# Substitutions in a nanobody against a HARE-type HTH protein

The target, an HTH HARE-type domain-containing protein from Rhodobacterales (possibly one domain of it): MVEFERVVTELLSEAEVPLDRSALYKALLDRDIAIGSPDESSDLNTLSVRMSRMKDKVVNVSGHGYWPKDRAFLPGGYVPTGVGDMPSQDVTSESDLA

The starting nanobody: EVQLVESGGGVVQPGGSLRLSCAASGSLSSFTFLYWYRQAAGIERELIATIGRRGSAHYVDSVKGRFTISRDNSENTMYLQMNSLRAEDTGLYYCAAERKIGGRPVNYWGQGTLVTVSS

On the target, the site combines helical residues (Ser13, Leu74, Pro75), strand residues (Trp67, Pro68) and loops bearing charged Glu16, Asp70 and Arg71 and nonpolar Val83 and Met86. Numbering is sequential along each chain and follows no antibody scheme.

Nothing here has been tested in a laboratory: the structures and all effects on binding are computed.

## Mutant 1

What happens with Glu98→Tyr in the nanobody's CDR3?

Prediction: The modelled interface deteriorates relative to the starting design, which is kept. Glu98 forms a salt bridge with target Arg71, and the mutant cannot be placed reliably on the target. Losing the negative charge opposite that arginine is a likely cause.

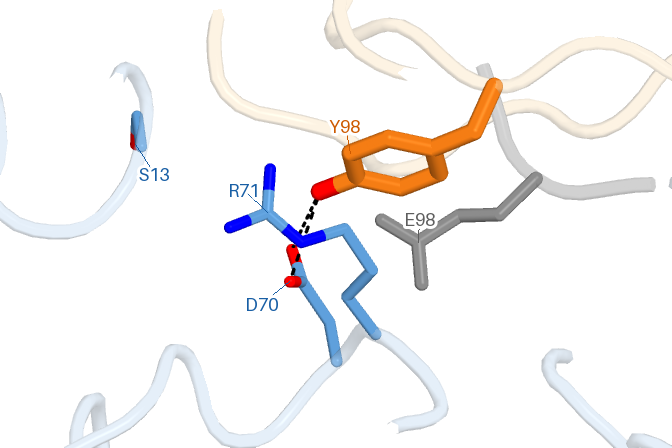
Glu98→Tyr, with the old side chain in gray, the new one in orange and target Ser13, Asp70 and Arg71 in blue. Here and below, any dashes link polar atoms that lie close in one sampled model; the discussion ignores those that don't recur across predictions.

## Mutant 2

How does Phe33→Gln in CDR1 fare alongside Val106→His in CDR3?

Prediction: The modelled interface deteriorates, and both are dropped. Phe33 rests against target Glu16, Trp67 and Arg71, while Val106 has no lasting contact. The mutant's placement is uncertain. Glutamine may be a poor replacement for the ring's flat surface, though the two effects cannot be separated.

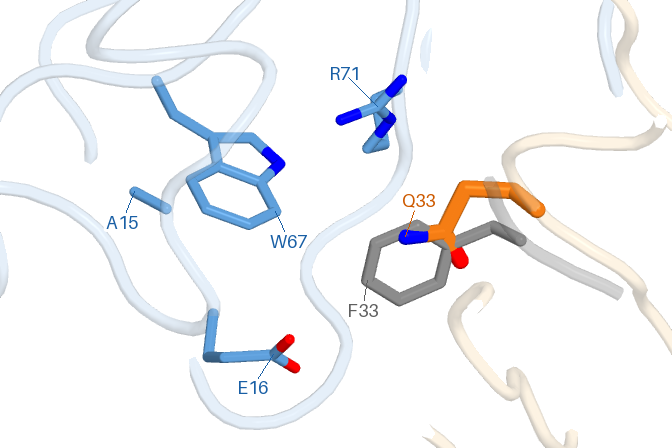
Phe33→Gln beside target Ala15, Glu16, Trp67 and Arg71.

## Mutant 3

What does Arg54→Ser do in CDR2?

Prediction: The modelled interface improves, making this the best design so far. Arg54 lies against target Glu16 and hydrogen-bonds to it through the backbone. Serine keeps that bond and adds one from its hydroxyl, a short donor that seems well suited to the carboxylate. The nanobody shifts, and its Ser56 loses a hydrogen bond to the same glutamate.

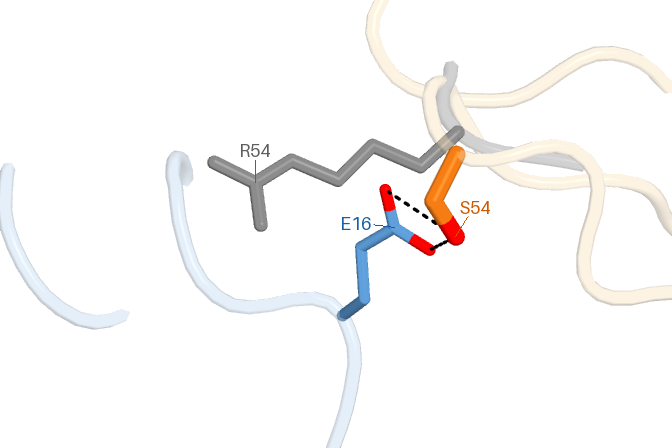
Arg54→Ser beside target Glu16.

## Mutant 4

What follows from Tyr59→Leu in CDR2 with Asn107→His in CDR3?

Prediction: The modelled interface is essentially unchanged, and neither is kept. Leucine, like tyrosine, only grazes target Leu74. His107 settles against target Asp70 and Val83, where asparagine has no steady partner, but the added contact brings the pair no net gain.

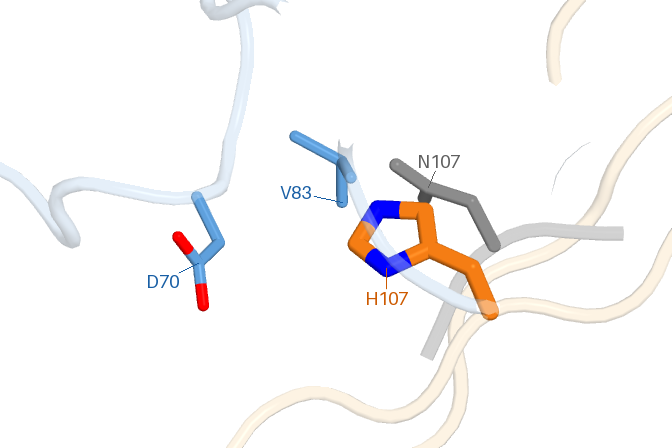
Asn107→His with target Asp70 and Val83.

## Mutant 5

What if Phe33→Trp in CDR1 accompanies Pro105→Leu in CDR3?

Prediction: With this pair the modelled interface improves, and both are carried forward. Trp33 meets target Glu16, Trp67 and Arg71, as phenylalanine does. Pro105 only brushes target Ser13, whereas leucine lies against target Pro68 and Arg71. Nanobody Lys100 also trades a salt bridge with target Glu14 for a hydrogen bond to target Ser13. More buried nonpolar surface may explain the gain, but neither substitution can be credited alone.

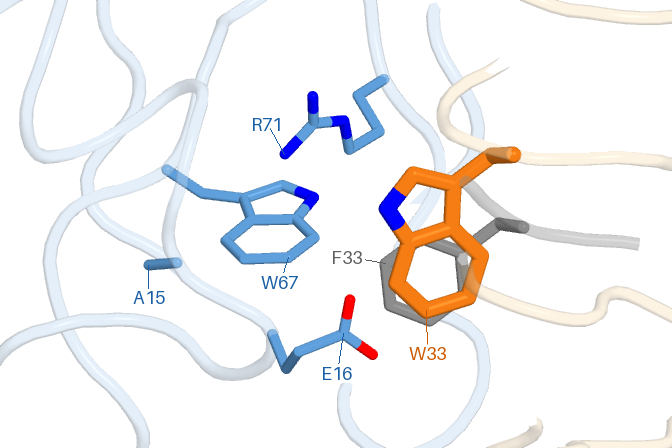
Phe33→Trp among target Ala15, Glu16, Trp67 and Arg71.

## Mutant 6

How do Trp33→Leu in CDR1 and His58→Gln in CDR2 act together?

Prediction: The modelled interface deteriorates sharply, so neither is adopted. In the best design so far, Trp33 covers target Glu16, Trp67 and Arg71, and His58 covers target Leu74 and Pro75. No dependable arrangement emerges for the mutant, and the loss of either ring could be responsible.

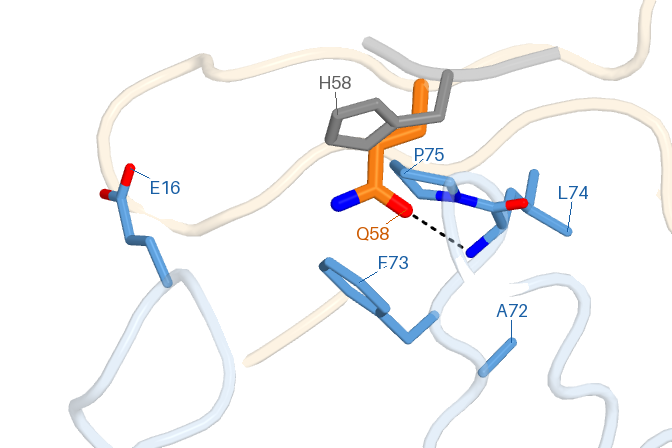
His58→Gln with target Glu16, Ala72, Phe73, Leu74 and Pro75.

## Mutant 7

What comes of Thr50→Ile in CDR2 plus Asn107→Arg in CDR3?

Prediction: The modelled interface deteriorates greatly, and the pair is discarded. Thr50 sits against target Leu74 and Asn107 skims target Asp70, but their replacements cannot be located with confidence. Isoleucine might crowd the leucine, or the new arginine might be repelled by target Arg71.

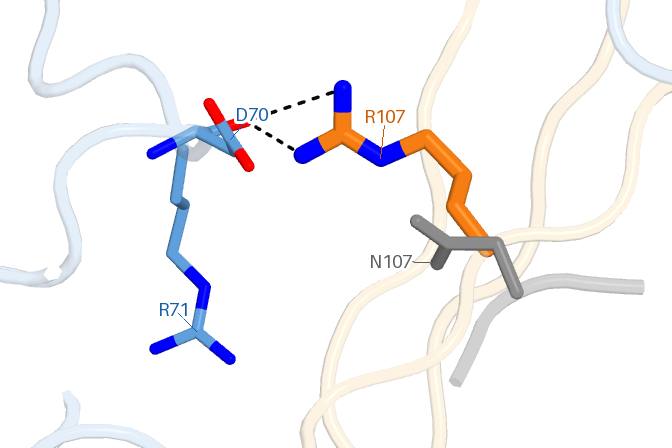
Asn107→Arg near target Asp70 and Arg71.

## Mutant 8

What is the effect of His58→Trp in CDR2?

Prediction: The modelled interface deteriorates, and histidine stays. Both rings touch target Leu74 and Pro75, so the contacts alone do not explain the result. The nanobody does move, perhaps to accommodate the larger indole.

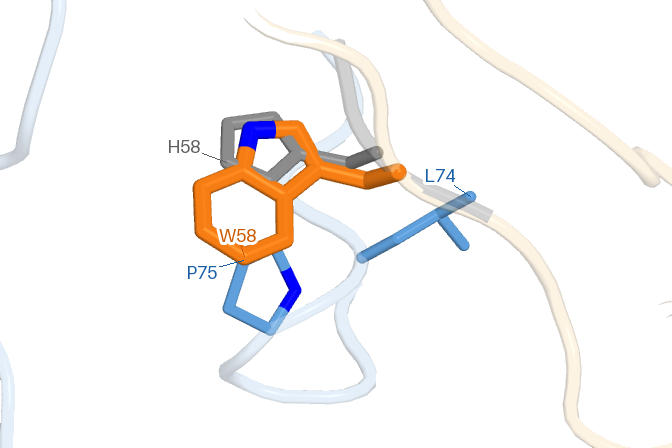
His58→Trp beside target Leu74 and Pro75.

## Mutant 9

What happens when CDR1 takes both Trp33→Ser and Tyr35→Phe?

Prediction: The modelled interface deteriorates severely, and both are rejected. The mutant has no reliable placement. Serine removes the ring that meets target Glu16, Trp67 and Arg71, while phenylalanine removes a hydroxyl from a residue in faint contact with target Arg71 and Ala72. The ring looks the greater loss, though this pair cannot prove it.

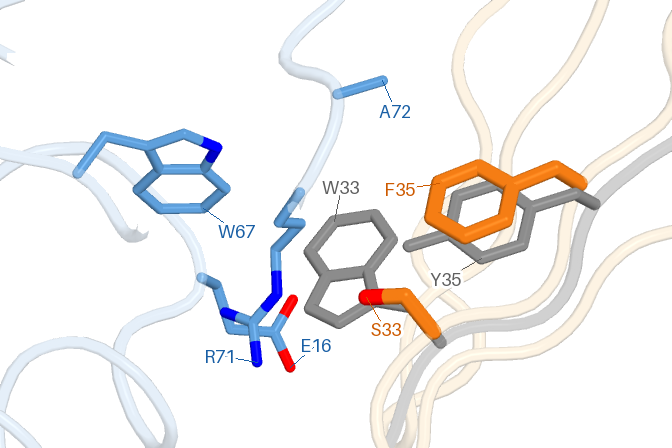
Trp33→Ser and Tyr35→Phe with target Glu16, Trp67, Arg71 and Ala72.

## Mutant 10

How does the design respond to Arg53→Tyr in CDR2?

Prediction: Its modelled interface deteriorates, so arginine remains. Arg53 makes only glancing contact with target Glu16. Tyrosine hydrogen-bonds to the backbone of target Glu14, and the nanobody repositions. A positive charge near these acidic residues may be worth more than the new bond.

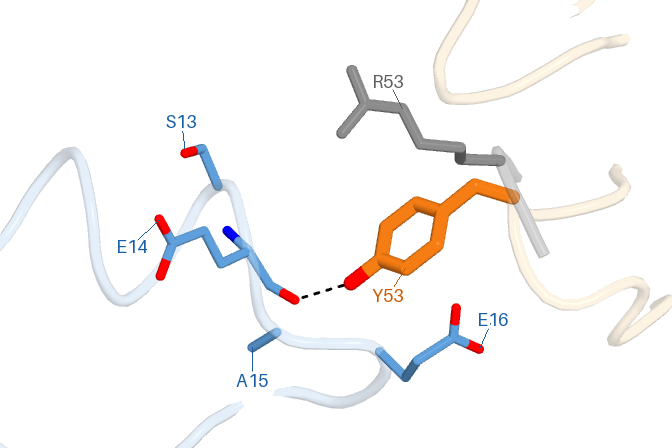
Arg53→Tyr alongside target Ser13, Glu14, Ala15 and Glu16.

## Mutant 11

What does Lys100→Val change in CDR3?

Prediction: The modelled interface improves, and valine joins the best design so far. Lys100 forms a salt bridge with target Glu10 and both touches and hydrogen-bonds to target Ser13. Valine keeps only the packing against that serine, but the nanobody shifts and its Leu105 reaches target Asp70. A flexible lysine's polar bonds compete with water, so a compact side chain may serve better here.

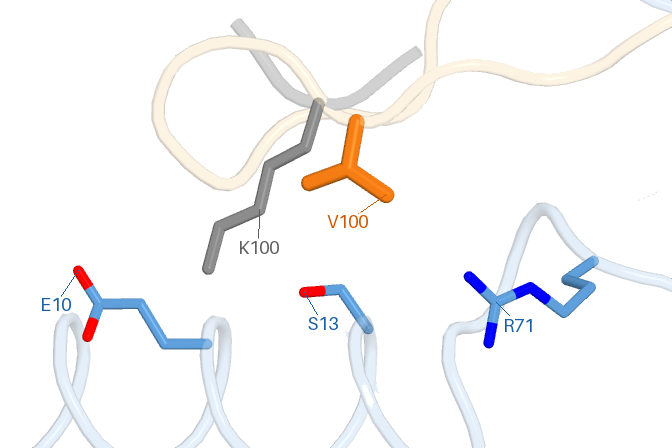
Lys100→Val with target Glu10, Ser13 and Arg71.

## Mutant 12

What results from Thr50→Trp in CDR2?

Prediction: The modelled interface deteriorates by a wide margin, and threonine is retained. Thr50 fits against target Leu74, whereas the tryptophan mutant finds no convincing position. There is probably too little room for so large a ring.

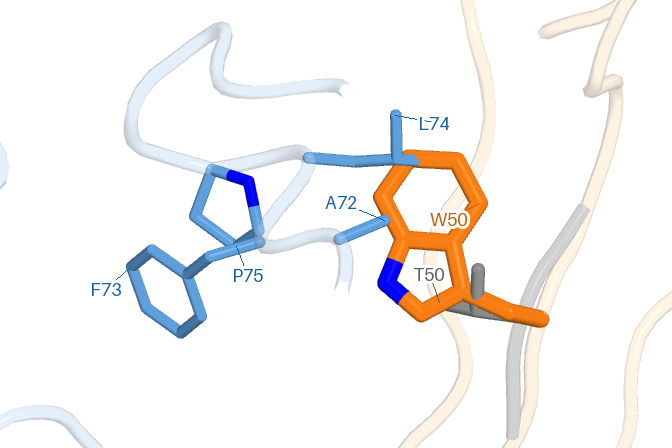
Thr50→Trp, laid onto the earlier design's pose, with target Ala72, Phe73, Leu74 and Pro75.

## Mutant 13

What if Trp33→Leu in CDR1 is paired with Ser54→Arg in CDR2?

Prediction: The modelled interface deteriorates steeply, and neither is carried on. The pair removes both the ring facing target Glu16, Trp67 and Arg71 and the hydroxyl bonded to that glutamate, leaving the new contacts uncertain. Both losses may contribute, since mutant 3 favors serine over arginine at this position.

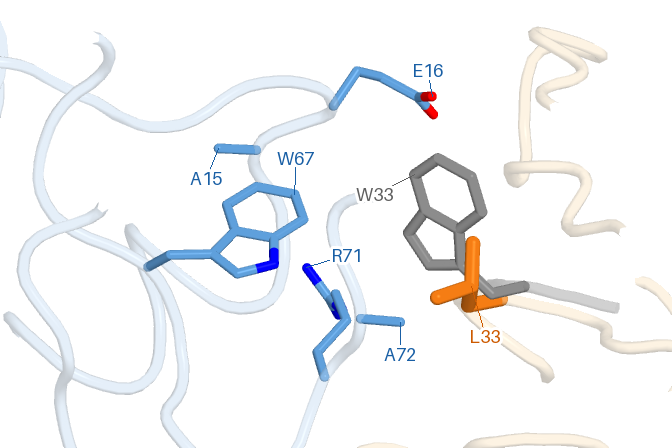
Trp33→Leu among target Ala15, Glu16, Trp67, Arg71 and Ala72.

## Mutant 14

How does Trp33→Arg in CDR1 fare?

Prediction: The modelled interface deteriorates, and the substitution is set aside. Arginine still lies against target Trp67 and Arg71, and exchanges packing against target Glu16 for a hydrogen bond to its backbone. However, it brings a positive charge close to target Arg71. The nanobody shifts and its Glu98 loses packing against that residue, consistent with repulsion between the arginines.

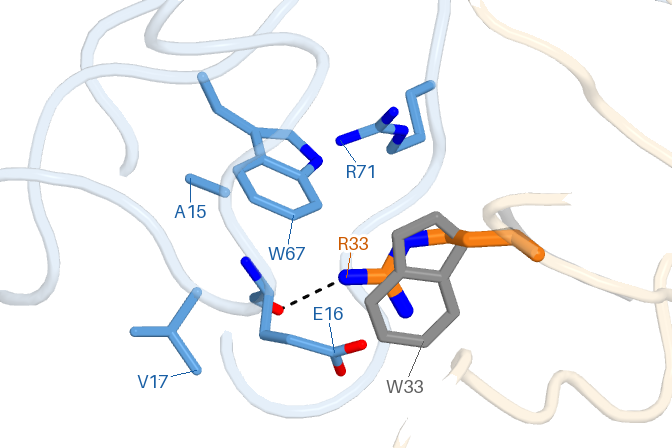
Trp33→Arg with target Ala15, Glu16, Val17, Trp67 and Arg71.

## Mutant 15

What does Glu98→Tyr in CDR3 do to the best design so far?

Prediction: Here the modelled interface deteriorates drastically, and glutamate stays. Glu98 both leans on target Arg71 and forms a salt bridge with it. As in mutant 1, tyrosine gives no trustworthy placement, whether through added bulk or lost charge.

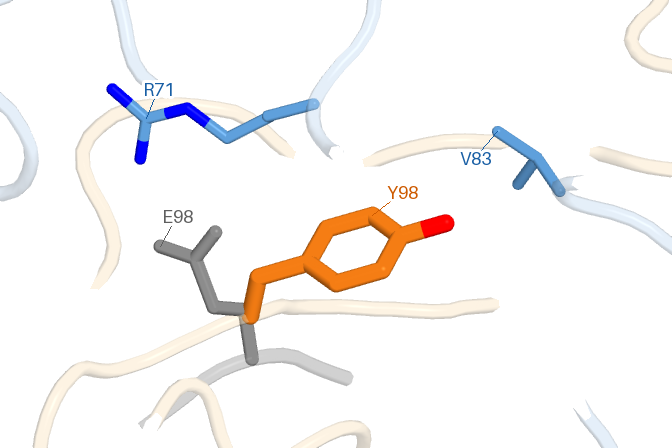
Glu98→Tyr near target Arg71 and Val83.

## Mutant 16

What about Glu98→Ala at the same position?

Prediction: The modelled interface deteriorates heavily, so alanine is not kept. The salt bridge and packing with target Arg71 give way to an unresolved arrangement. Since a small neutral residue fares badly as well as a large one, the missing carboxylate is the likeliest shared cause.

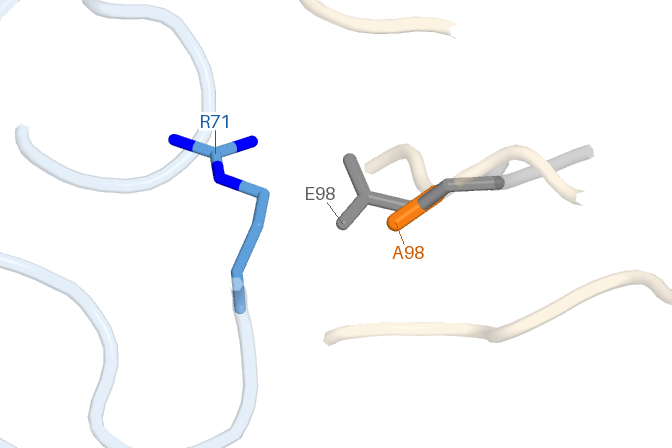
Glu98→Ala beside target Arg71.

## Mutant 17

What follows from Trp33→Phe in CDR1 with Ser56→Leu in CDR2?

Prediction: The modelled interface improves, and both are kept. Phenylalanine preserves the contacts with target Glu16, Trp67 and Arg71. Ser56 lightly brushes target Glu16, and leucine extends that faint contact to target Val17. The nanobody shifts, and its Leu47 leaves target Val79. These contacts do not clearly explain the gain, nor show which substitution supplies it.

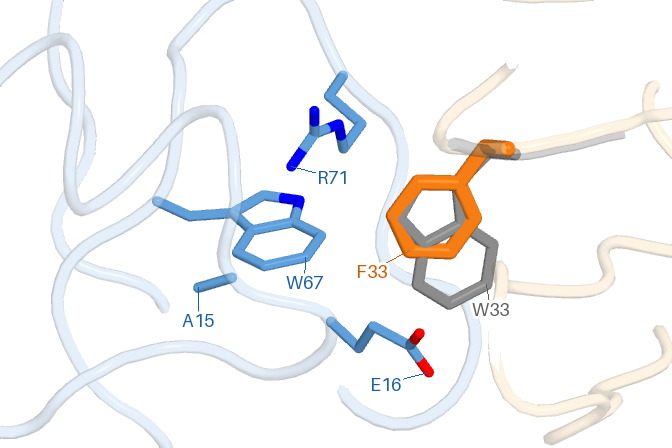
Trp33→Phe among target Ala15, Glu16, Trp67 and Arg71.

## The resulting design

Mutant 17 is the best overall, carrying Arg54→Ser, Ser56→Leu, Lys100→Val and Pro105→Leu. Its modelled interface improves greatly on the starting one and is predicted with moderate confidence.

Its sequence: EVQLVESGGGVVQPGGSLRLSCAASGSLSSFTFLYWYRQAAGIERELIATIGRSGLAHYVDSVKGRFTISRDNSENTMYLQMNSLRAEDTGLYYCAAERVIGGRLVNYWGQGTLVTVSS

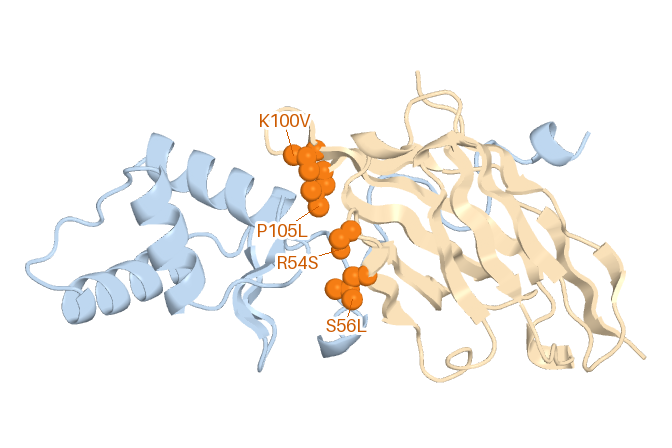
The final complex, with the target in pale blue, the nanobody in pale orange and side chains that differ from the start as orange spheres.

## What this target wants from a binder

The predictions favor a nanobody that engages target Arg71 with both a glutamate at position 98 and an aromatic ring at 33, which also meets target Glu16 and Trp67. Phenylalanine and tryptophan both serve, and no mutant compares them in isolation. Facing target Glu16, serine is preferred to arginine at nanobody position 54, and arginine to tyrosine at 53.

Around target Leu74, the favored design keeps nanobody Thr50 and His58, supported by framework Leu47 and Val60. In CDR3, compact Val100 suits target Ser13, and Leu105 rests against target Asp70 and Arg71, although the nanobody's Leu105 and Leu56 are supported only by paired substitutions.

The predictions argue against removing the nanobody's negative charge at 98, placing tryptophan at 50 or 58, and putting a positive charge at 33. Every mutant without an aromatic ring at 33 fares worse.